User: What chemical problem does this site pose? The target is a polymerase nucleotidyl transferase domain-containing protein from unclassified Elusimicrobiota, possibly just one domain of it, and the binder is an antibody Fv.

Target sequence: MIDQEIVNRTIPILKSYGVARASIFGSFVRGEQTPKSDIDLLIQPPLGMTLFGLGGLCSDLEDALHRPVDLVQYDFIKPSLRKTIMNEKIDIL

Starting Fv: VH: EVQLVQSGAEVKKPGASVKVSCKASGYTFTEYHMSWVRQAPGQRLEWMGYIVGKSGMAKYNEKFTGRVTITRDTSASTAYMELSSLRSEDTAVYYCARIGKYDDDDYGGYFDYWGQGTLVTVSS VL: DIQMTQSPSSLSASVGDRVTITCRASQDVDDQLNWYQQKPGKAPKLLLYYATNLQSGVPSRFSGSGSGTDYTLTISSLQPEDFATYFCQQDFEYPYTFGGGTKVEIK

Predicted structure:
Amino acid sequence: MIDQEIVNRTIPILKSYGVARASIFGSFVRGEQTPKSDIDLLIQPPLGMTLFGLGGLCSDLEDALHRPVDLVQYDFIKPSLRKTIMNEKIDIL
Amino acid sequence: EVQLVQSGAEVKKPGASVKVSCKASGYTFTEYHMSWVRQAPGQRLEWMGYIVGKSGMAKYNEKFTGRVTITRDTSASTAYMELSSLRSEDTAVYYCARIGKYDDDDYGGYFDYWGQGTLVTVSS
Amino acid sequence: DIQMTQSPSSLSASVGDRVTITCRASQDVDDQLNWYQQKPGKAPKLLLYYATNLQSGVPSRFSGSGSGTDYTLTISSLQPEDFATYFCQQDFEYPYTFGGGTKVEIK
Repeated sequence: MIDQEIVNRTIPILKSYGVARASIFGSFVRGEQTPKSDIDLLIQPPLGMTLFGLGGLCSDLEDALHRPVDLVQYDFIKPSLRKTIMNEKIDIL
Repeated sequence: EVQLVQSGAEVKKPGASVKVSCKASGYTFTEYHMSWVRQAPGQRLEWMGYIVGKSGMAKYNEKFTGRVTITRDTSASTAYMELSSLRSEDTAVYYCARIGKYDDDDYGGYFDYWGQGTLVTVSS
Repeated sequence: DIQMTQSPSSLSASVGDRVTITCRASQDVDDQLNWYQQKPGKAPKLLLYYATNLQSGVPSRFSGSGSGTDYTLTISSLQPEDFATYFCQQDFEYPYTFGGGTKVEIK
């Protein structure tokens, strides 16, 4: 279901930022992606990561994956989407 | 057993600030979120925001934007709520309440354990 | 903001009565609806979460039902310790909001 190349490129970048827990969700998990689809990631940021650090991580992921990346923190999932996201997600890290 | 013990009652003048503490025990503080909820006399409960125990990042009810700051000290297993520019309508009992979770990293928005409450009275 | 409306605002009942309390949300909250009990001078206590899940340590006489915008708390056989105020709360959308409460009094 998930493109393994996406996973293989994502994990090293997440680890380089100190992220130890992550999942993928959204259209790529459902098989509904288009050439323009964002890659939707759940992450647990390490202690002390700022909004600027999250921006850098997002930018590096976008550069490596050649498409937009949407980073969502497990701690701040939009409540109305919680059920959908938690049911469909696939843990990668 | 999960316990949330809050600091004592406060009497403040309009324009002042108050900081209420909430010491947690009986669970791993950094694995949960802590919310703050208030109840003015004769009024419904009102959610103020929560803090992520691990990261220290907070989410606020926009009604209180600019006046409330929620913080925590992981070494003391203690959460804090500071409300500034106090007005008489801020007179209420302030509660800390732990947000429950369905599973690791699957947080709800229900409050499974509550502190005893801290009465803050704002009068001139 | 999602407004939560409870009915009735108060009721009188006898020990052993079946009591029902209704909570209506201003929009669909997809079962993200919680119930609390509060006695005078005390903090609220969680009874039910996600509409129907009974919190650990809460007696089985408490149950929840409903979906969409309309939810019900039922006490199957009222006990002396159940005279309190009951609140619903939605966690579907920020800000989390509470109902106005239903006071259950001794007849």

Advisor: The site mixes aromatic rings and a proline with both kinds of charge, so a binder must cover nonpolar surface without stranding charged groups. Every structure and effect here is computed, with outcomes drawn from comparing predicted interfaces rather than from measurement. Numbering is sequential along each chain. Binder residues carry VH or VL, and the others are the target's.

User: What does VH V52L do? VH Val52 packs against Asp75 and Phe76.

Advisor: The modelled interaction gets much weaker, and no reliable pose emerges. Leucine reaches farther than valine, which suggests there is little spare room here.

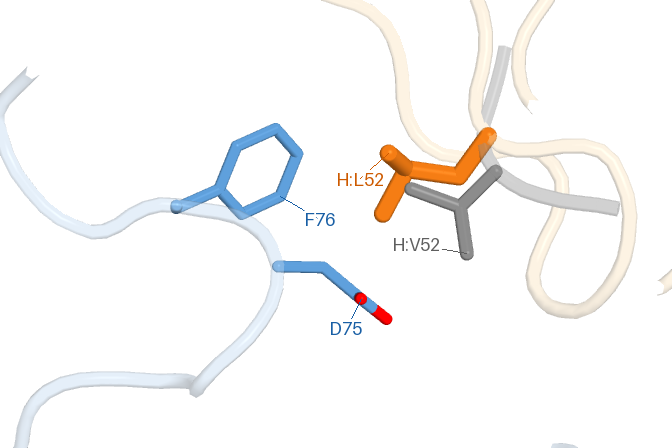
VH V52L beside Asp75 and Phe76, with the old side chain gray, the new one orange and target residues blue. Throughout, dashed lines are the polar contacts of just the one model drawn; the text counts only contacts that most of the models share.

User: And VH H33Y? The histidine rests against Asp75 and hydrogen-bonds to it.

Advisor: This is predicted to weaken binding greatly, leaving the Fv's placement uncertain. Tyrosine can also donate a hydrogen bond, but its longer reach probably misplaces the donor.

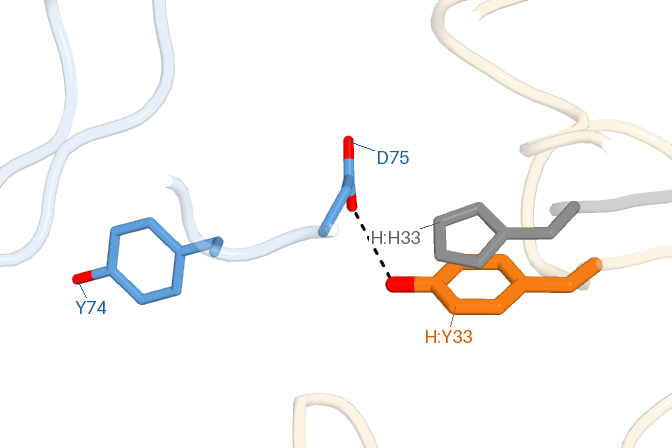
VH H33Y with Tyr74 and Asp75.

User: VH Tyr107 only grazes Tyr74, Asp75 and Arg82. How does VH Y107R fare?

Advisor: It is computed to be unfavorable. The arginine forms a salt bridge with Asp75 and its backbone hydrogen-bonds to Arg82, but VH Asp105 stops packing on Arg21 and Tyr74. The new bonds may not repay that disturbance of the loop.

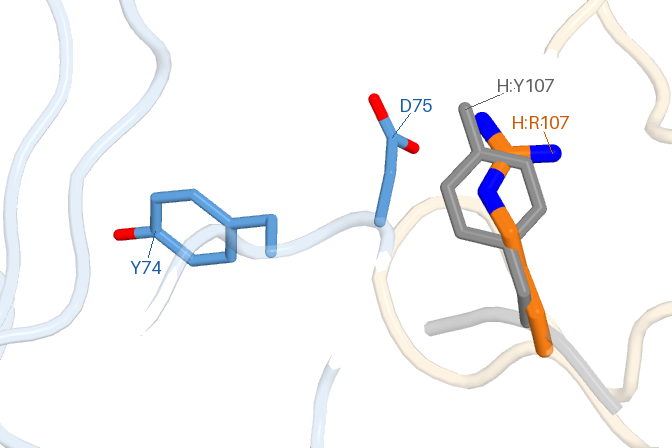
VH Y107R with Tyr74 and Asp75.

User: What about VH K59E with VL D91I and F92T? VH Lys59 packs on Phe76, VL Asp91 brushes Pro79, and VL Phe92 lies against Ser80, sharing a backbone hydrogen bond.

Advisor: Together they make the modelled interaction far weaker, with no dependable pose. Lost aromatic packing or the charge reversal could be responsible, but the edits cannot be separated.

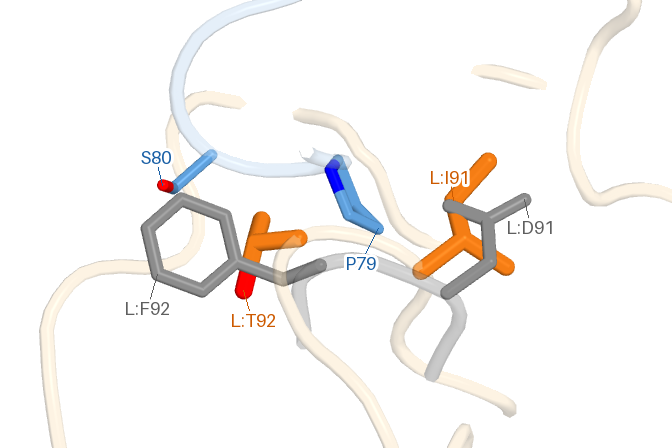
VL F92T and D91I near Pro79 and Ser80.

User: VH Ser55 just reaches Leu47. What happens with VH S55L?

Advisor: Predicted binding is essentially unchanged, so the working design remains the starting one. The leucine packs on Pro45, but this apparently peripheral contact brings no clear gain.

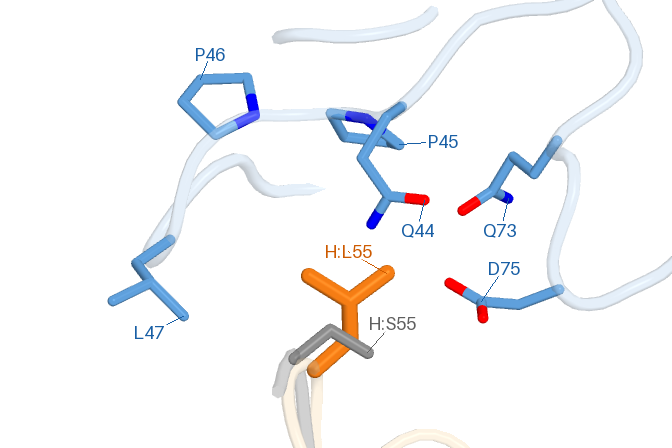
VH S55L near Gln44, Pro45, Leu47 and Asp75.

User: Take VH Y50R, Y102S and D105S together. VH Tyr50 packs on Phe76 and hydrogen-bonds to the Asp75 backbone, and VH Tyr102 lies against Arg82. VH Asp105 packs on Arg21 and Tyr74, forming a salt bridge with the former.

Advisor: The set is computed to be strongly unfavorable and yields no trustworthy pose. Two rings and a charge pair go at once, plausibly stripping away too much contact.

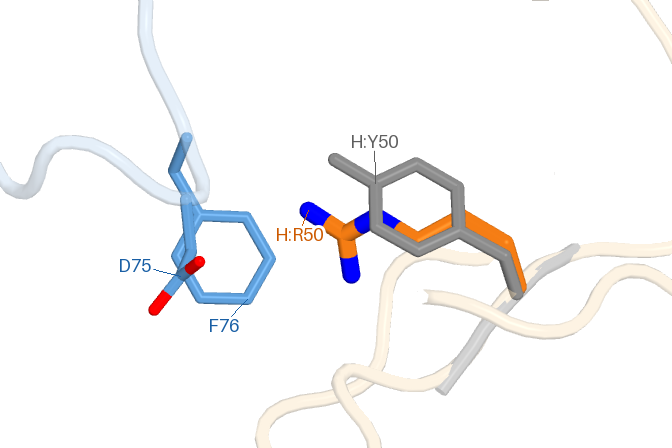
VH Y50R near Asp75 and Phe76, with the variant overlaid on the earlier design's pose.

User: What of VH D105I and D106Y with VL Y96N? VH Asp105 pairs with Arg21, VH Asp106 pairs with Arg82 and touches Met86, and VL Tyr96 packs on Pro79.

Advisor: Predicted binding weakens sharply, and the pose is unresolved. Both acids and a ring against the proline disappear, so any of these losses might matter.

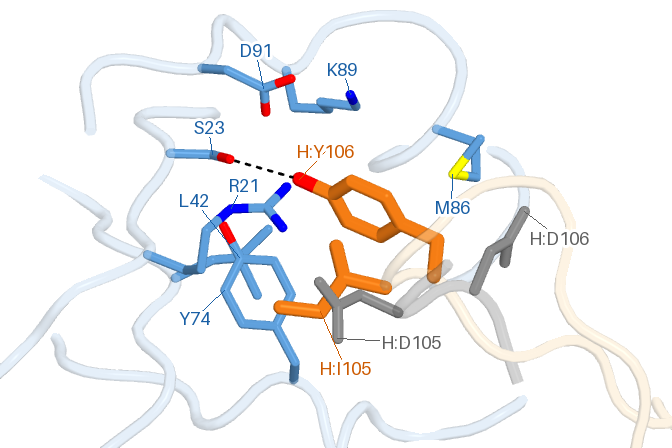
VH D106Y and D105I near Arg21, Tyr74 and Met86.

User: How about VH S55N with VL D91Y and Y96W? VH Ser55 and VL Asp91 skim Leu47 and Pro79 respectively, while VL Tyr96 sits against Pro79.

Advisor: The modelled interaction becomes much weaker, without a settled pose. Two enlarged side chains may crowd Pro79, though neither is tested alone.

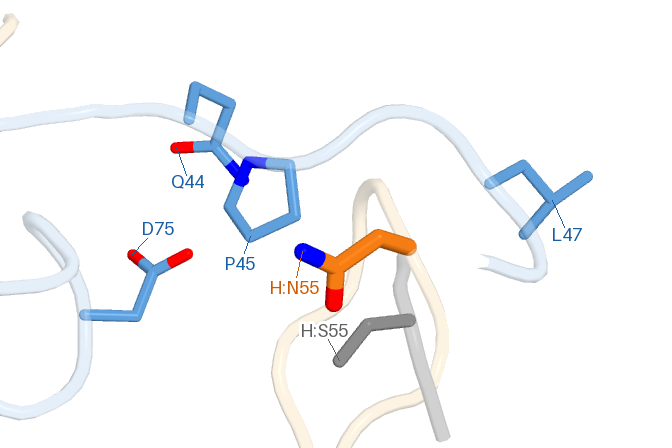
VH S55N near Gln44, Pro45, Leu47 and Asp75.

User: VH Asp104 makes only glancing contact with Arg21. What does VH D104Q do?

Advisor: It is predicted to strengthen binding and joins the working design. The glutamine also hardly meets Arg21, so contacts do not explain the gain. Removing one charge from a run of aspartates might ease repulsion within the loop.

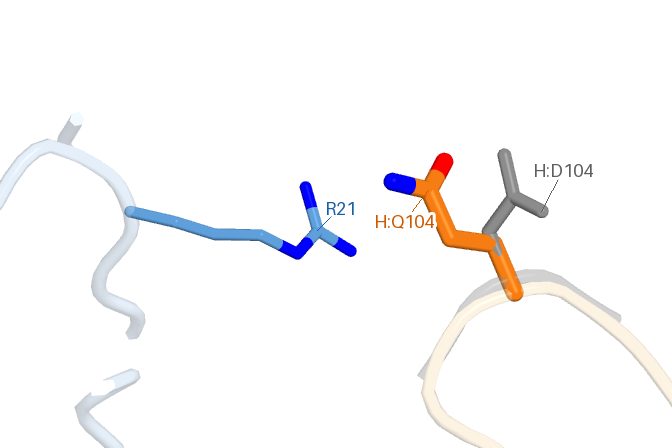
VH D104Q beside Arg21.

User: And VH V52T, at the valine touching Asp75 and Phe76?

Advisor: The modelled interaction gets weaker. Threonine keeps both contacts, VH Lys54 gains packing on Gln44, and VH Ser55 hydrogen-bonds to Asp75, but VH His33 loses its own bond to Asp75. A hydroxyl here seems to upset the polar arrangement. Taken with the leucine variant, this suggests both size and nonpolar character matter.

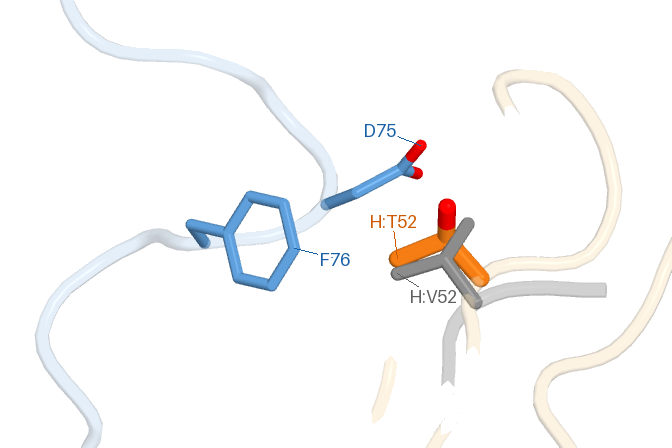
VH V52T with Asp75 and Phe76.

User: Consider VH D106Y and Y107T with VL Y96K. VH Asp106 engages Arg82 and Met86, VH Tyr107 lightly touches Tyr74, Asp75 and Arg82, and VL Tyr96 covers Pro79.

Advisor: This variant is computed to be highly unfavorable, and its placement is unreliable. Removing an acid while adding a lysine may suit this basic helix poorly, and two native tyrosines are lost too.

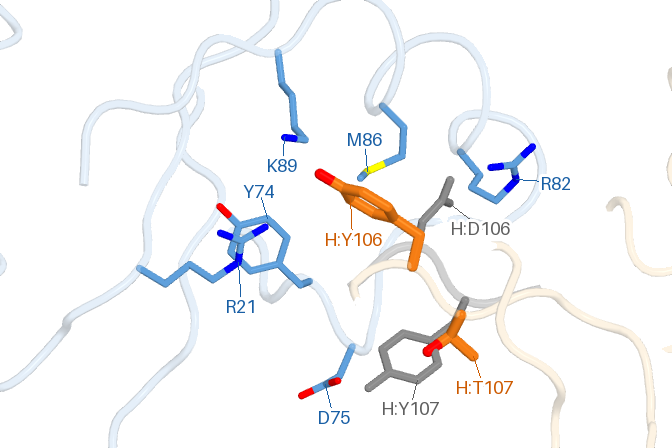
VH D106Y and Y107T near Tyr74, Asp75, Arg82 and Met86, with the variant overlaid on the earlier design's pose.

User: What about VH Y107G with VL Q32K and Y50F? VH Tyr107 has those same light contacts, VL Gln32 hydrogen-bonds to the Pro79 backbone, and VL Tyr50 to Lys83.

Advisor: They are predicted to weaken binding severely, with no convincing pose. Glycine could loosen the loop, or the new lysine could be repelled by Lys83, but no single edit can be blamed.

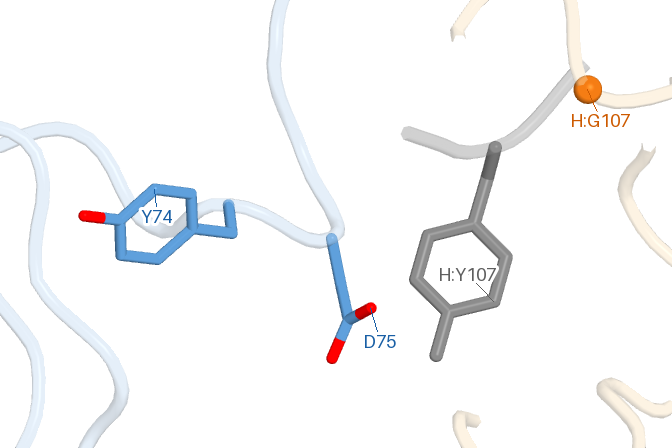
VH Y107G with Tyr74 and Asp75.

User: How do VH Y50F and D105F fare with VL Y50F? VH Tyr50 contacts Phe76 and the Asp75 backbone, VH Asp105 packs on Tyr74 and pairs with Arg21, and VL Tyr50 hydrogen-bonds to Lys83.

Advisor: The modelled interaction gets stronger, and all three enter the working design. VH Phe50 still packs on Phe76, VH Phe105 lies against Arg21, Gln44 and Tyr74, and VL Phe50 rests on Lys83. VH Tyr107 now packs on Tyr74 and hydrogen-bonds to Asp75, while VH Lys59 leaves Phe76.

Arginine's flat end and lysine's hydrocarbon stem can both support rings, so packing plausibly outweighs the lost polar bonds. The credit belongs to the group.

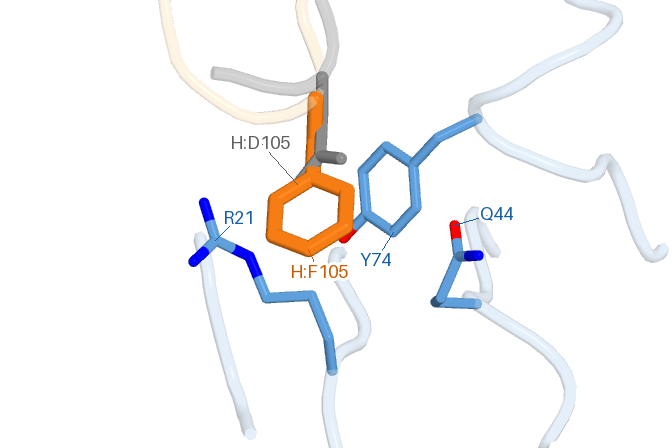
VH D105F with Arg21, Gln44 and Tyr74.

User: What happens with VH Y102Q and D106S plus VL Y94V? VH Tyr102 and VH Asp106 both engage Arg82, the latter also touching Met86, and VL Tyr94 packs on Pro79.

Advisor: Binding is predicted to become far weaker, and no pose is well supported. Arg82 loses a ring and a countercharge while Pro79 loses a ring, which together may undo the hold on this helix.

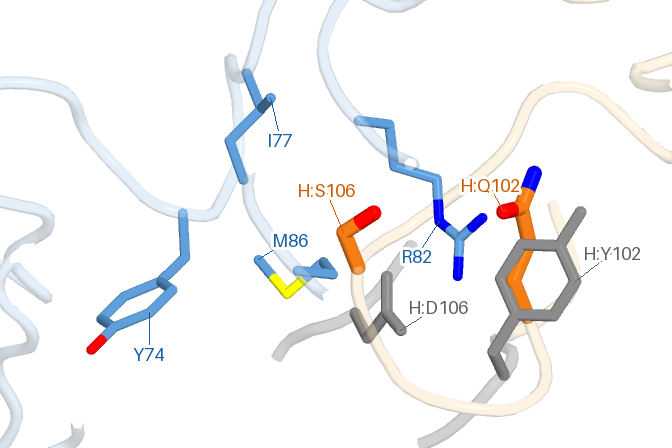
VH D106S and Y102Q near Tyr74, Arg82 and Met86, with the variant overlaid on the earlier design's pose.

User: And VL Q32R, F92R and Y94F? VL Gln32 bonds to the Pro79 backbone, VL Phe92 holds Ser80, and VL Tyr94 lies on Pro79.

Advisor: The combination is computed to be very unfavorable, leaving the pose in doubt. Two added arginines near Arg82 and Lys83 suggest repulsion, although that cause is not isolated.

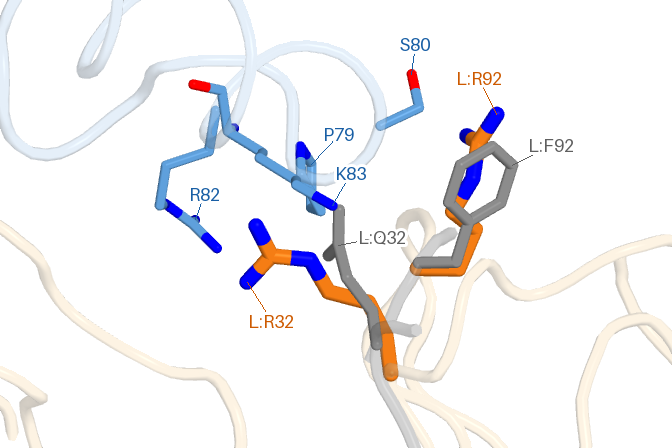
VL F92R and Q32R near Pro79, Ser80, Arg82 and Lys83.

User: What does VH H33S do to the histidine's packing and hydrogen bond with Asp75?

Advisor: The modelled interaction weakens greatly. Serine scarcely reaches Asp75, VH Tyr102 loses its packing on Arg82, and VH Asp106 loses its salt bridge there. VH Lys54 gains contact with Leu47, and VH Met57 with Leu51 and Leu54, suggesting a shifted Fv. With tyrosine also disfavored, histidine seems to offer the appropriate reach.

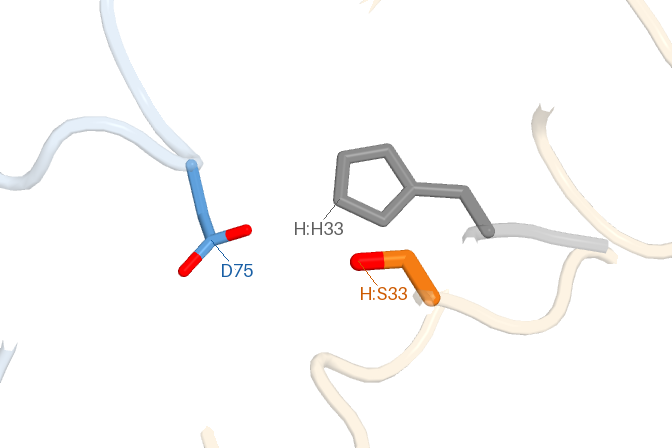
VH H33S beside Asp75.

User: What about VH V52T with VL D30Y and F92H? VH Val52 packs on Asp75 and Phe76, VL Asp30 forms a salt bridge with Lys83 in the working design, and VL Phe92 contacts Ser80.

Advisor: These are predicted to weaken binding by a wide margin. VH Thr52 and VL His92 keep the old contacts, but VL Tyr30 finds no lasting partner. VH His33 and VH Tyr107 lose their hydrogen bonds to Asp75, and the latter leaves Tyr74. The VH His33 loss echoes V52T alone, and the missing salt bridge may add to the cost.

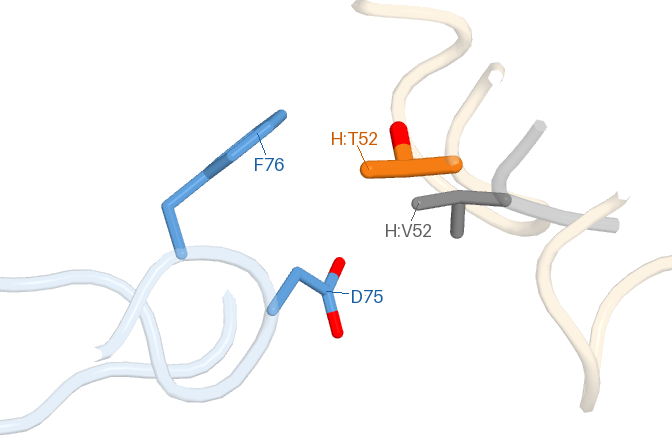
VH V52T against Asp75 and Phe76.

User: Which design comes out best overall?

Advisor: The one carrying VH Y50F, D104Q and D105F with VL Y50F. Its predicted binding is far stronger than the start's, and its interface is modelled with confidence.

Final Fv: VH: EVQLVQSGAEVKKPGASVKVSCKASGYTFTEYHMSWVRQAPGQRLEWMGFIVGKSGMAKYNEKFTGRVTITRDTSASTAYMELSSLRSEDTAVYYCARIGKYDQFDYGGYFDYWGQGTLVTVSS VL: DIQMTQSPSSLSASVGDRVTITCRASQDVDDQLNWYQQKPGKAPKLLLYFATNLQSGVPSRFSGSGSGTDYTLTISSLQPEDFATYFCQQDFEYPYTFGGGTKVEIK

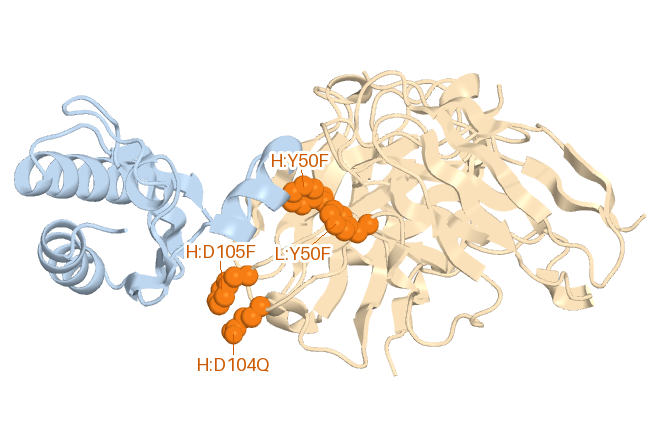
The final complex, with the target pale blue, the binder pale orange and side chains that differ from the start as orange spheres.

User: So what does this target want from a binder?

Advisor: The predictions favor a close fit around Asp75 and Phe76, with VH His33 as a hydrogen-bond donor, small nonpolar VH Val52 beside it, and VH Tyr107 rather than arginine. They favor neutral glutamine at VH position 104 and, as a set, phenylalanines at VH 50 against Phe76, VH 105 against Arg21 and Tyr74, and VL 50 against Lys83.

Along the helix, the favored design pairs VH Asp106 with Arg82 and VL Asp30 with Lys83. It lays VH Tyr102 on Arg82, VL Tyr94 and Tyr96 on Pro79, and VL Phe92 on Ser80, while VL Gln32 bonds to the Pro79 backbone. These preferences are less certain because those positions change only in groups.

The predictions argue against resizing VH His33, making VH Val52 larger or polar and, more tentatively, removing the helix's aromatic and acidic partners or adding positive charge near Arg82 and Lys83.